Target, a YlbF family regulator: MDNVYDIAHELARALKESEQYKHYKHMKEKVSENEDLSEMINDFQEKNMAMQTQQMLDGTPTEELISQVQSLYQIVMADPLTAQYIQAEIAFTQVVSDIYGILGEVIRVE

Starting nanobody (numbered sequentially, not by an antibody scheme): EVQLVESGGGLVQPGGSLRLSCAASGFAFGLYNVGWFRQAPGQEREFVALISYNGGYTDYSDSAKGRFTISRDNAKNTVYLQMNSLKPEDTGVYFCAAAHFVGSIYILGGKVYWGQGTQVTVSS

Modelled complex:
């Protein structure tokens, strides 16, 4: 490996070949082919973001919104496809985070 | 340790532009929904803009629509707020906040992380 940019491209290729990337891509494709599952995930994400916004403003989301988000979360995690999609996304993003952590040790030296 | 640091604030004339940055350390921003909020002296903190962890969803307050654009660059672990056509009423301290895209106090016991804020002043 002769220079930093060549090594960076090899890392990108290795990341694309990782089981975490392949699994996440596969689950994303499977969910996207099912309109009901895609809608379920989007609905959960929108409601959860609304709840988080209320937490950010006053720390006290409405009981109705909390109940809606908890209900949607239970539905999403009970479906094996949407649950696997969420888990795959967390796993892949964690790999990326670990790589950034390695690079961050060098960047933060200054 | 998780830290958020805002930057890019300053003094600008009405009609001007500023680009705010929110940089994260200690975690991958790609797992987090991120919002921008602002607070003028003597007023409550108010929502400005929100972007989902993957960038697929954004939302804006009525006052920000059409003038502000939220974006993210997960490779740089940074979220941006491009503010155009600035008005004196946009003056305030701007904060970024992050929460895990699945977790919350009510689901997984997650918490909201806050930056220290950056001052934006719009005056002639």

All structures and binding outcomes here were computed predictions, and none was measured.

## Variant 1: Y106D

Y106D moved predicted binding downward. In the starting nanobody, the CDR3 residue Y106 only grazed target Q70, yet with aspartate there the binder could not be placed with confidence. So slight a contact did not explain the loss, though a charge may have been costly near the target's nonpolar side chains.

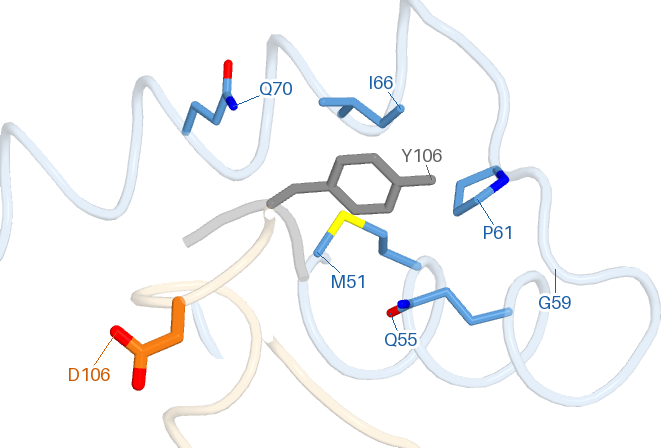
Y106D laid onto the parent pose, with the old side chain gray, the new one orange and target residues, including M51, I66 and Q70, blue. Each close-up shows one of several predicted models, with close polar atoms joined by dashes; the description keeps to bonds found in a majority of the models.

## Variant 2: N33T+A97M

N33T+A97M seemed to hurt modelled binding badly. In CDR1, N33 had rested against target M49 and hydrogen-bonded to target Q52, while A97, at the base of CDR3, had brushed target M56. The variant had no reliable pose. Threonine may have lacked the reach for that bond, or methionine may have crowded the interface, but neither mutation was tried alone.

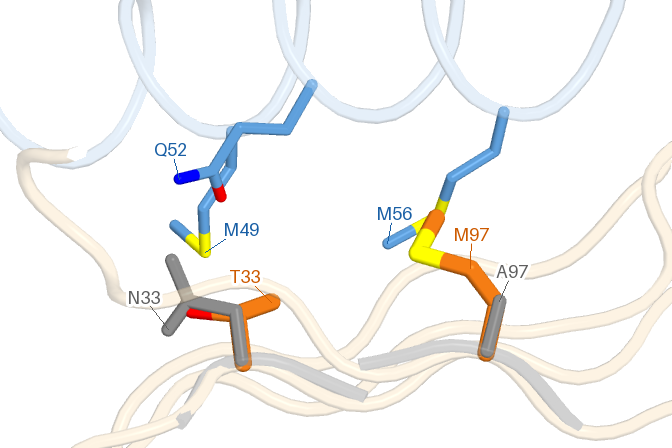
N33T+A97M overlaid on the parent pose, beside target M49, Q52 and M56.

## Variant 3: Y53F+S104R

In the Y53F+S104R variant, predicted recognition of the target was poorer. Y53 in CDR2 had packed against target E89 and hydrogen-bonded to it, and phenylalanine lacks the hydroxyl for such a bond. In CDR3, a long, charged arginine replaced a serine that had lightly touched target N48 and M51. No dependable complex emerged, and either mutation could have been responsible.

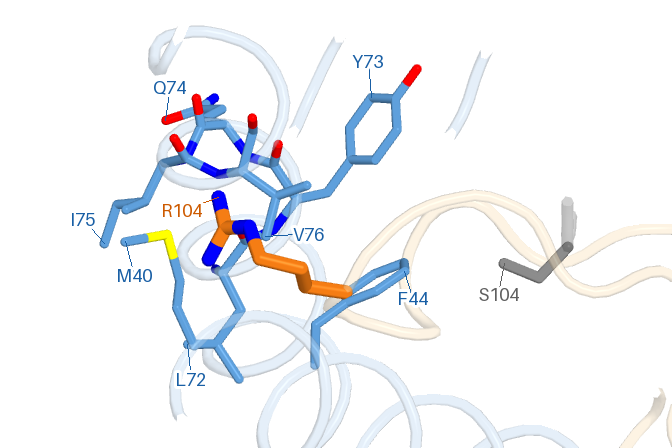
S104R laid onto the parent pose, with target residues including M40, F44 and Y73.

## Variant 4: S104F+Y106L

Where S104F+Y106L was made, expected affinity slipped. Both CDR3 residues had made only glancing contacts, S104 with target N48 and M51, and Y106 with target Q70. The variant's placement was uncertain, so its contacts offered no explanation. Both variants with a bulky residue at 104 had lost ground, hinting at limited room, although each carried a second mutation.

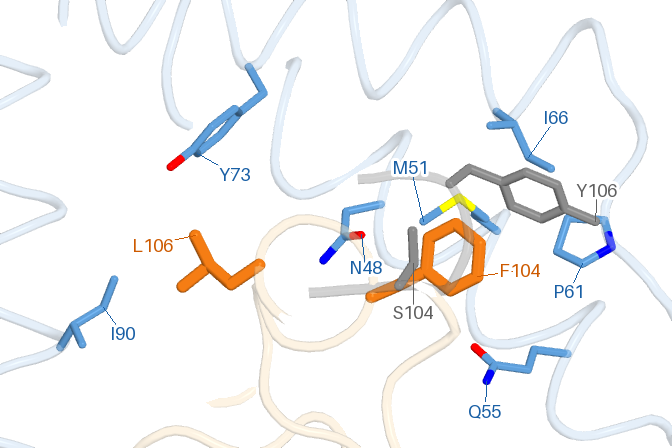
S104F+Y106L, with target residues including N48, M51, I66 and Y73.

## Variant 5: Y106V

Here Y106V raised predicted binding. Whereas the tyrosine had merely skimmed target Q70, valine settled against N48, M51 and Q52 on a target helix, and L50 in CDR2 gained contact with target M56. A compact, branched, nonpolar side chain probably let CDR3 lie closer to that helix. This variant became the parent sequence.

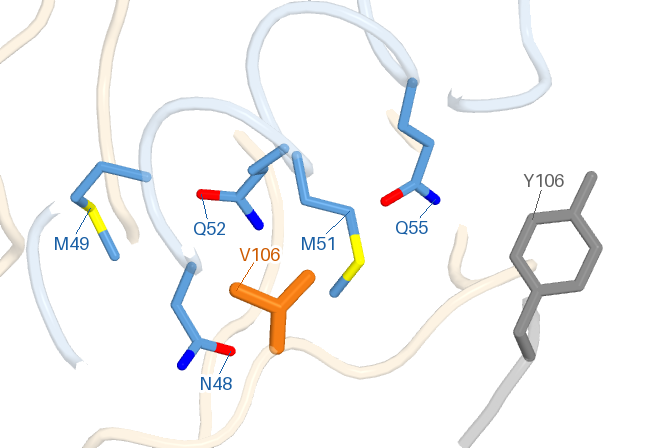
Y106V, with the old binder laid onto the new pose near target N48, M51 and Q52.

## Variant 6: A99V+F101Y

For A99V+F101Y, the direction of computed binding was downward. In CDR3, position 99 traded contact with target Q52 for target M56. F101 had no stable partner in the new parent sequence, whereas Y101 packed against target E89 and hydrogen-bonded to it. The backbone of binder S104 also gained a bond to target N48, but binder N33 stopped packing against target Q52. The lost packing around that glutamine may have outweighed the added bonds.

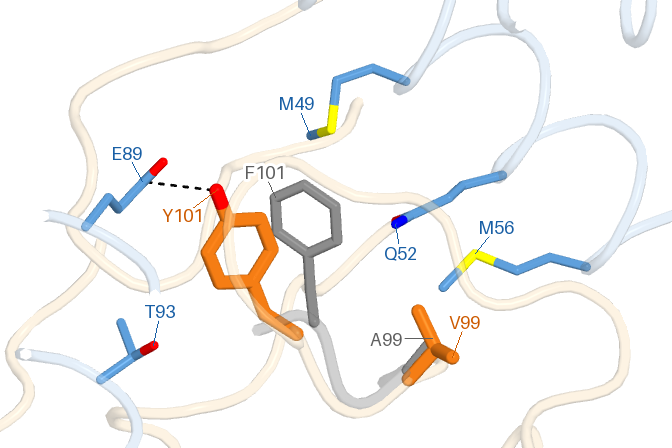
A99V+F101Y, with target residues including Q52, M56 and E89.

## Variant 7: G103N

G103N appeared to do severe harm to predicted binding. This CDR3 glycine had lain just within reach of target E89, I90 and T93, and the asparagine variant found no convincing pose. Glycine fits tight spaces and allows backbone angles that most residues resist, so the loop may have depended on either property.

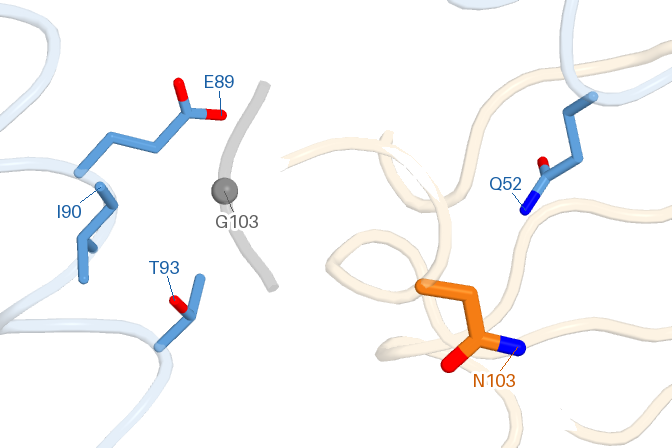
G103N overlaid on the parent pose, near target E89, I90 and T93.

## Variant 8: L108Q

In the L108Q variant, modelled recognition of the target was much poorer. L108 in CDR3 had nestled against target M51 and the target loop residue P61. With glutamine, the complex could no longer be modelled confidently. The two side chains are of broadly similar size, which suggested that the trouble was a polar amide on a greasy patch.

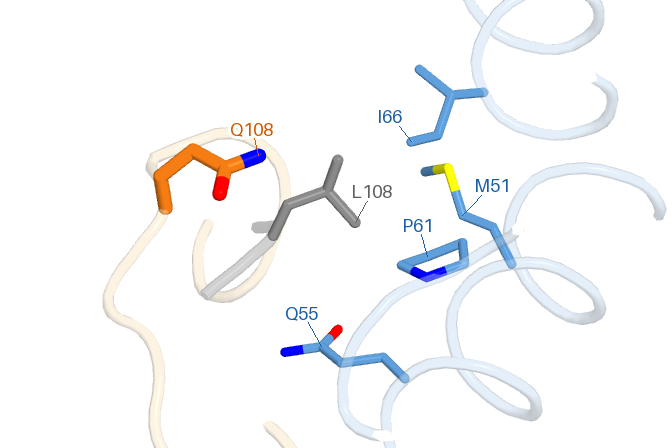
L108Q laid onto the parent pose, beside target M51, Q55, P61 and I66.

## Variant 9: V112R

With V112R, the binder's predicted affinity fell. The CDR3 arginine kept valine's contact with target M56, and it also lay against target Q55 and hydrogen-bonded to that residue's backbone. Binder A99 gained contact with target M56, and binder S104 a backbone bond to target N48. However, the backbone of binder G110 lost its bond to target Q55, so arginine may have disturbed a loop arrangement worth more than these additions.

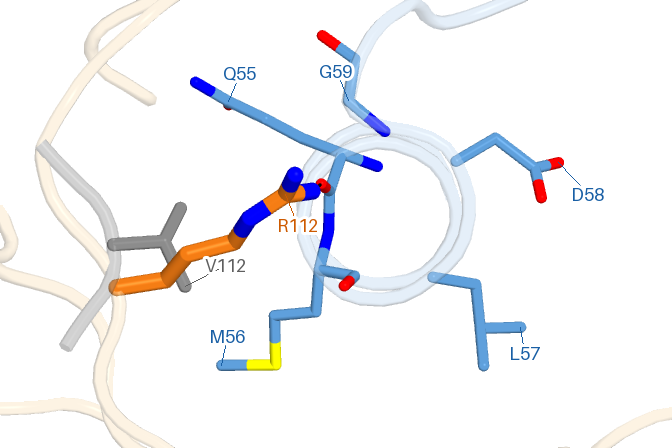
V112R, with target residues including Q55, M56 and L57.

## Variant 10: Y57R+H100E

Y57R+H100E raised computed binding. In CDR2, Y57 had rested on target E46 and M49. Arginine kept the methionine contact, formed a salt bridge with target E46, hydrogen-bonded to target N42 and Q45, and packed along the latter. In CDR3, H100 had only grazed target Q52 and S97, whereas E100 made a backbone bond to that glutamine.

Elsewhere, binder A99 gained target M56 and binder S104 a backbone bond to target N48, while binder N33 lost target M49. Arginine seemed well matched to this polar, acidic stretch of helix, but its share of the gain was not isolated. Both mutations joined Y106V in the parent sequence.

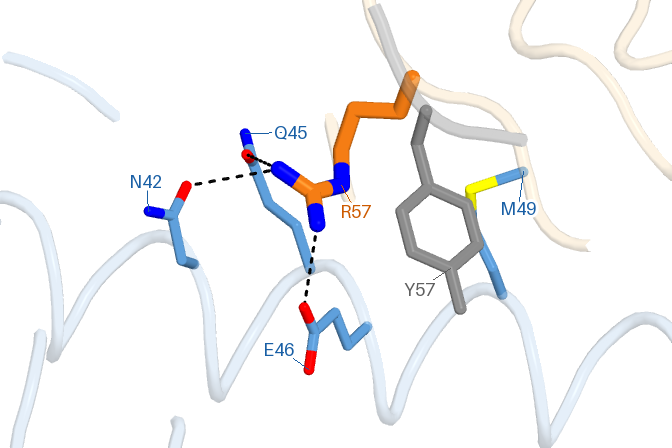
Y57R beside target N42, Q45, E46 and M49.

## Variant 11: L31P+R57S

L31P+R57S sent predicted binding downward. In CDR1, proline retained leucine's contacts with target S97 and Y100 but lost target V96. In CDR2, serine held only target M49, giving up the hydrogen bonds and salt bridge of R57. Losing that polar network was a plausible cause, as was the reduced packing or stiffer backbone at position 31.

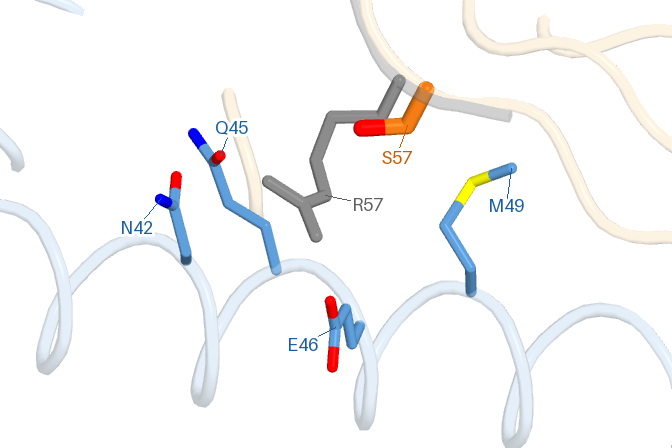
R57S beside target N42, Q45, E46 and M49.

## Variant 12: G30V+I105Y

G30V+I105Y seemed not to matter for modelled binding. Valine in CDR1 turned a faint contact with target Y100 into real packing. In CDR3, tyrosine kept isoleucine's contact with target F44 and exchanged target Y73 for I86. Meanwhile binder L31 lost target Y100, and binder S104 lost its bonds to target Q45 and N48. Gains and losses may have cancelled, and the parent sequence was kept.

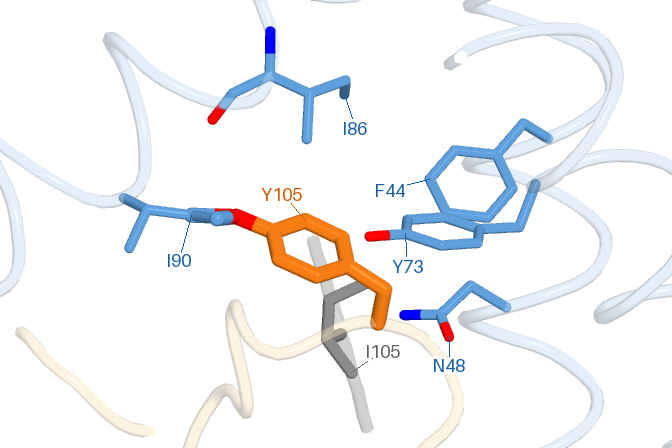
I105Y, with target residues including F44, Y73 and I86.

## Variant 13: L31W+G109Y

The L31W+G109Y variant was predicted to recognize the target less well. Tryptophan in CDR1 kept target V96 and Y100 but touched target T93 in place of S97. Binder Y53 lost both its packing against target T93 and its hydrogen bond to target E89, perhaps because the large ring displaced it. Position 109 in CDR3 only brushed target Q55 before and after, though replacing a glycine could also have strained that loop.

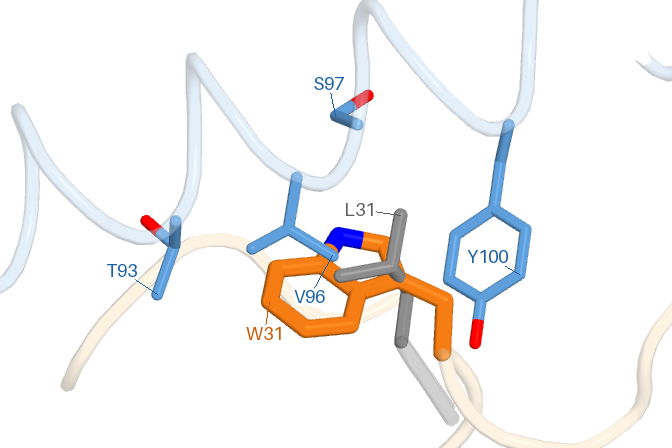
L31W beside target T93, V96, S97 and Y100.

## Variant 14: F101S+V102W

Where F101S+V102W was made, expected affinity climbed sharply. The direct contacts of these CDR3 residues did not explain it. F101 had scarcely reached target Q52 and serine had no consistent partner, while W102 only grazed target I90, against which valine had packed.

Elsewhere, binder L50 gained target Q52, binder A97 gained target M56, and the backbone of binder V106 bonded to target N48. Binder A99 let go of target Q52 and M56, and binder E100 lost its backbone bond to target Q52. The pair may have worked indirectly by reseating the loop. Both mutations were carried into the parent sequence.

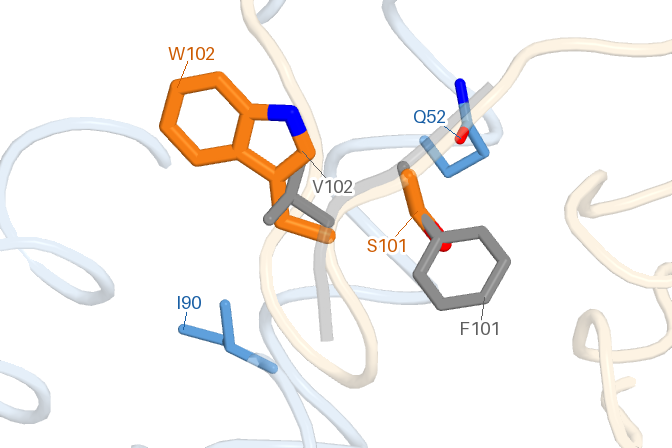
F101S+V102W, with target Q52 and I90.

## Variant 15: A28M+V106L

Here A28M+V106L greatly lowered predicted binding. Position 28 in CDR1 lay against target Y100 with either side chain. Leucine at 106 kept target M51 and Q52 but lost both the packing and the backbone bond with target N48. Binder L50, A97 and I105 lost target Q52, M56 and F44, respectively, although binder A99 regained target Q52 and M56 and binder W102 reached target Q94.

The longer leucine may have pushed CDR3 out of place. That reading also fitted S104F+Y106L, but leucine was never tried alone.

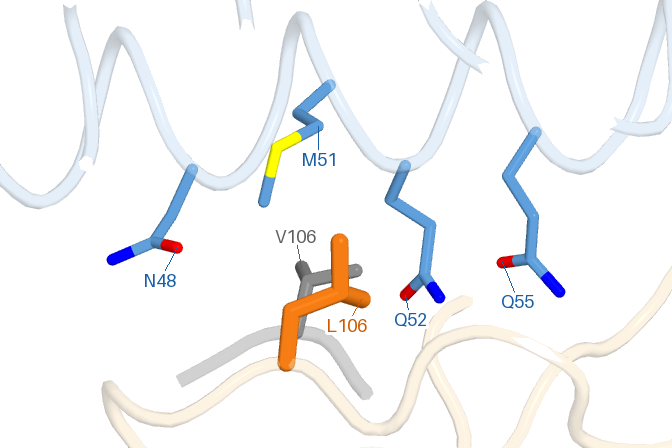
V106L beside target N48, M51, Q52 and Q55.

## Variant 16: L108V+G109Q

L108V+G109Q moved computed binding in neither direction to any clear degree. In CDR3, valine kept target M51 and P61, lost target I66 and gained a backbone bond to target Q55. Binder Q109 only skimmed target Q55, as glycine had, while binder V112 gained packing against it. Set beside L108Q, this suggested that nonpolar character mattered more than length at 108. Neither mutation was carried forward.

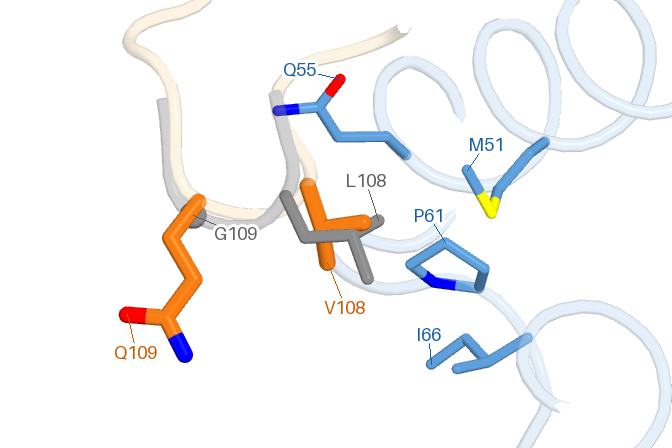
L108V+G109Q beside target M51, Q55, P61 and I66.

## The best design and what the predictions favored

The best design was variant 14, which carried Y57R+H100E+F101S+V102W+Y106V. Its interface was modelled with confidence, and it was predicted to bind far better than the starting nanobody.

Final sequence: EVQLVESGGGLVQPGGSLRLSCAASGFAFGLYNVGWFRQAPGQEREFVALISYNGGRTDYSDSAKGRFTISRDNAKNTVYLQMNSLKPEDTGVYFCAAAESWGSIVILGGKVYWGQGTQVTVSS

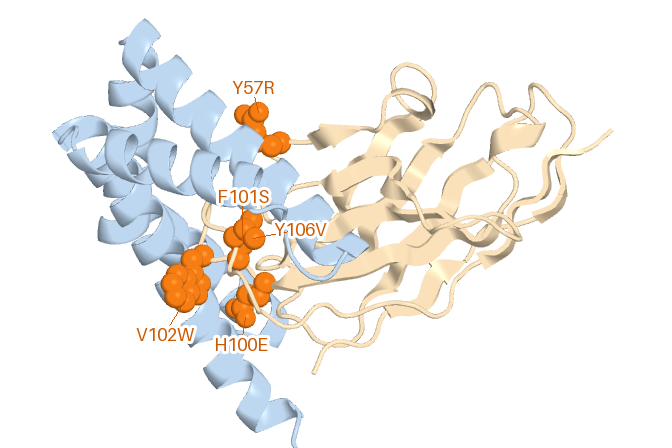
The whole final complex, with the target pale blue, the binder pale orange and the side chains that differ from the start as orange spheres.

The predictions favored a CDR3 fitted closely to the target helix bearing F44, N48, M51, Q52 and Q55. The clearest preference was for compact valine at binder position 106, the only mutation that helped when tried alone. Glycine was preferred to asparagine at 103, and leucine or valine at 108 suited target M51 and P61. In the final model, binder S104 hydrogen-bonded to target Q45 and E89, binder I105 met target F44, and the loop's backbone bonded to target N48 and Q55.

Nonpolar packing surrounded this core. Binder F37, L50, A97, V112 and W114 enclosed target M56, while binder F27, A28 and L31 covered target Y100. The main polar links outside CDR3 ran from binder N33 to target Q52, binder Y53 to target E89 and binder R57 to target N42, although the salt bridge of R57 did not persist in the final model. The predictions favored keeping these hydrogen-bonding side chains, and they supported Y57R+H100E and F101S+V102W only as pairs.

The predictions argued against aspartate at binder position 106, asparagine at 103, glutamine at 108 and arginine at 112. Less certainly, because the mutations came in pairs, they disfavored leucine at 106, bulk at 104, proline or tryptophan at 31, serine at 57, and both N33T+A97M and A99V+F101Y. Added hydrogen bonds did not guarantee better predicted binding, which seemed to depend more on how CDR3 as a whole sat against the target.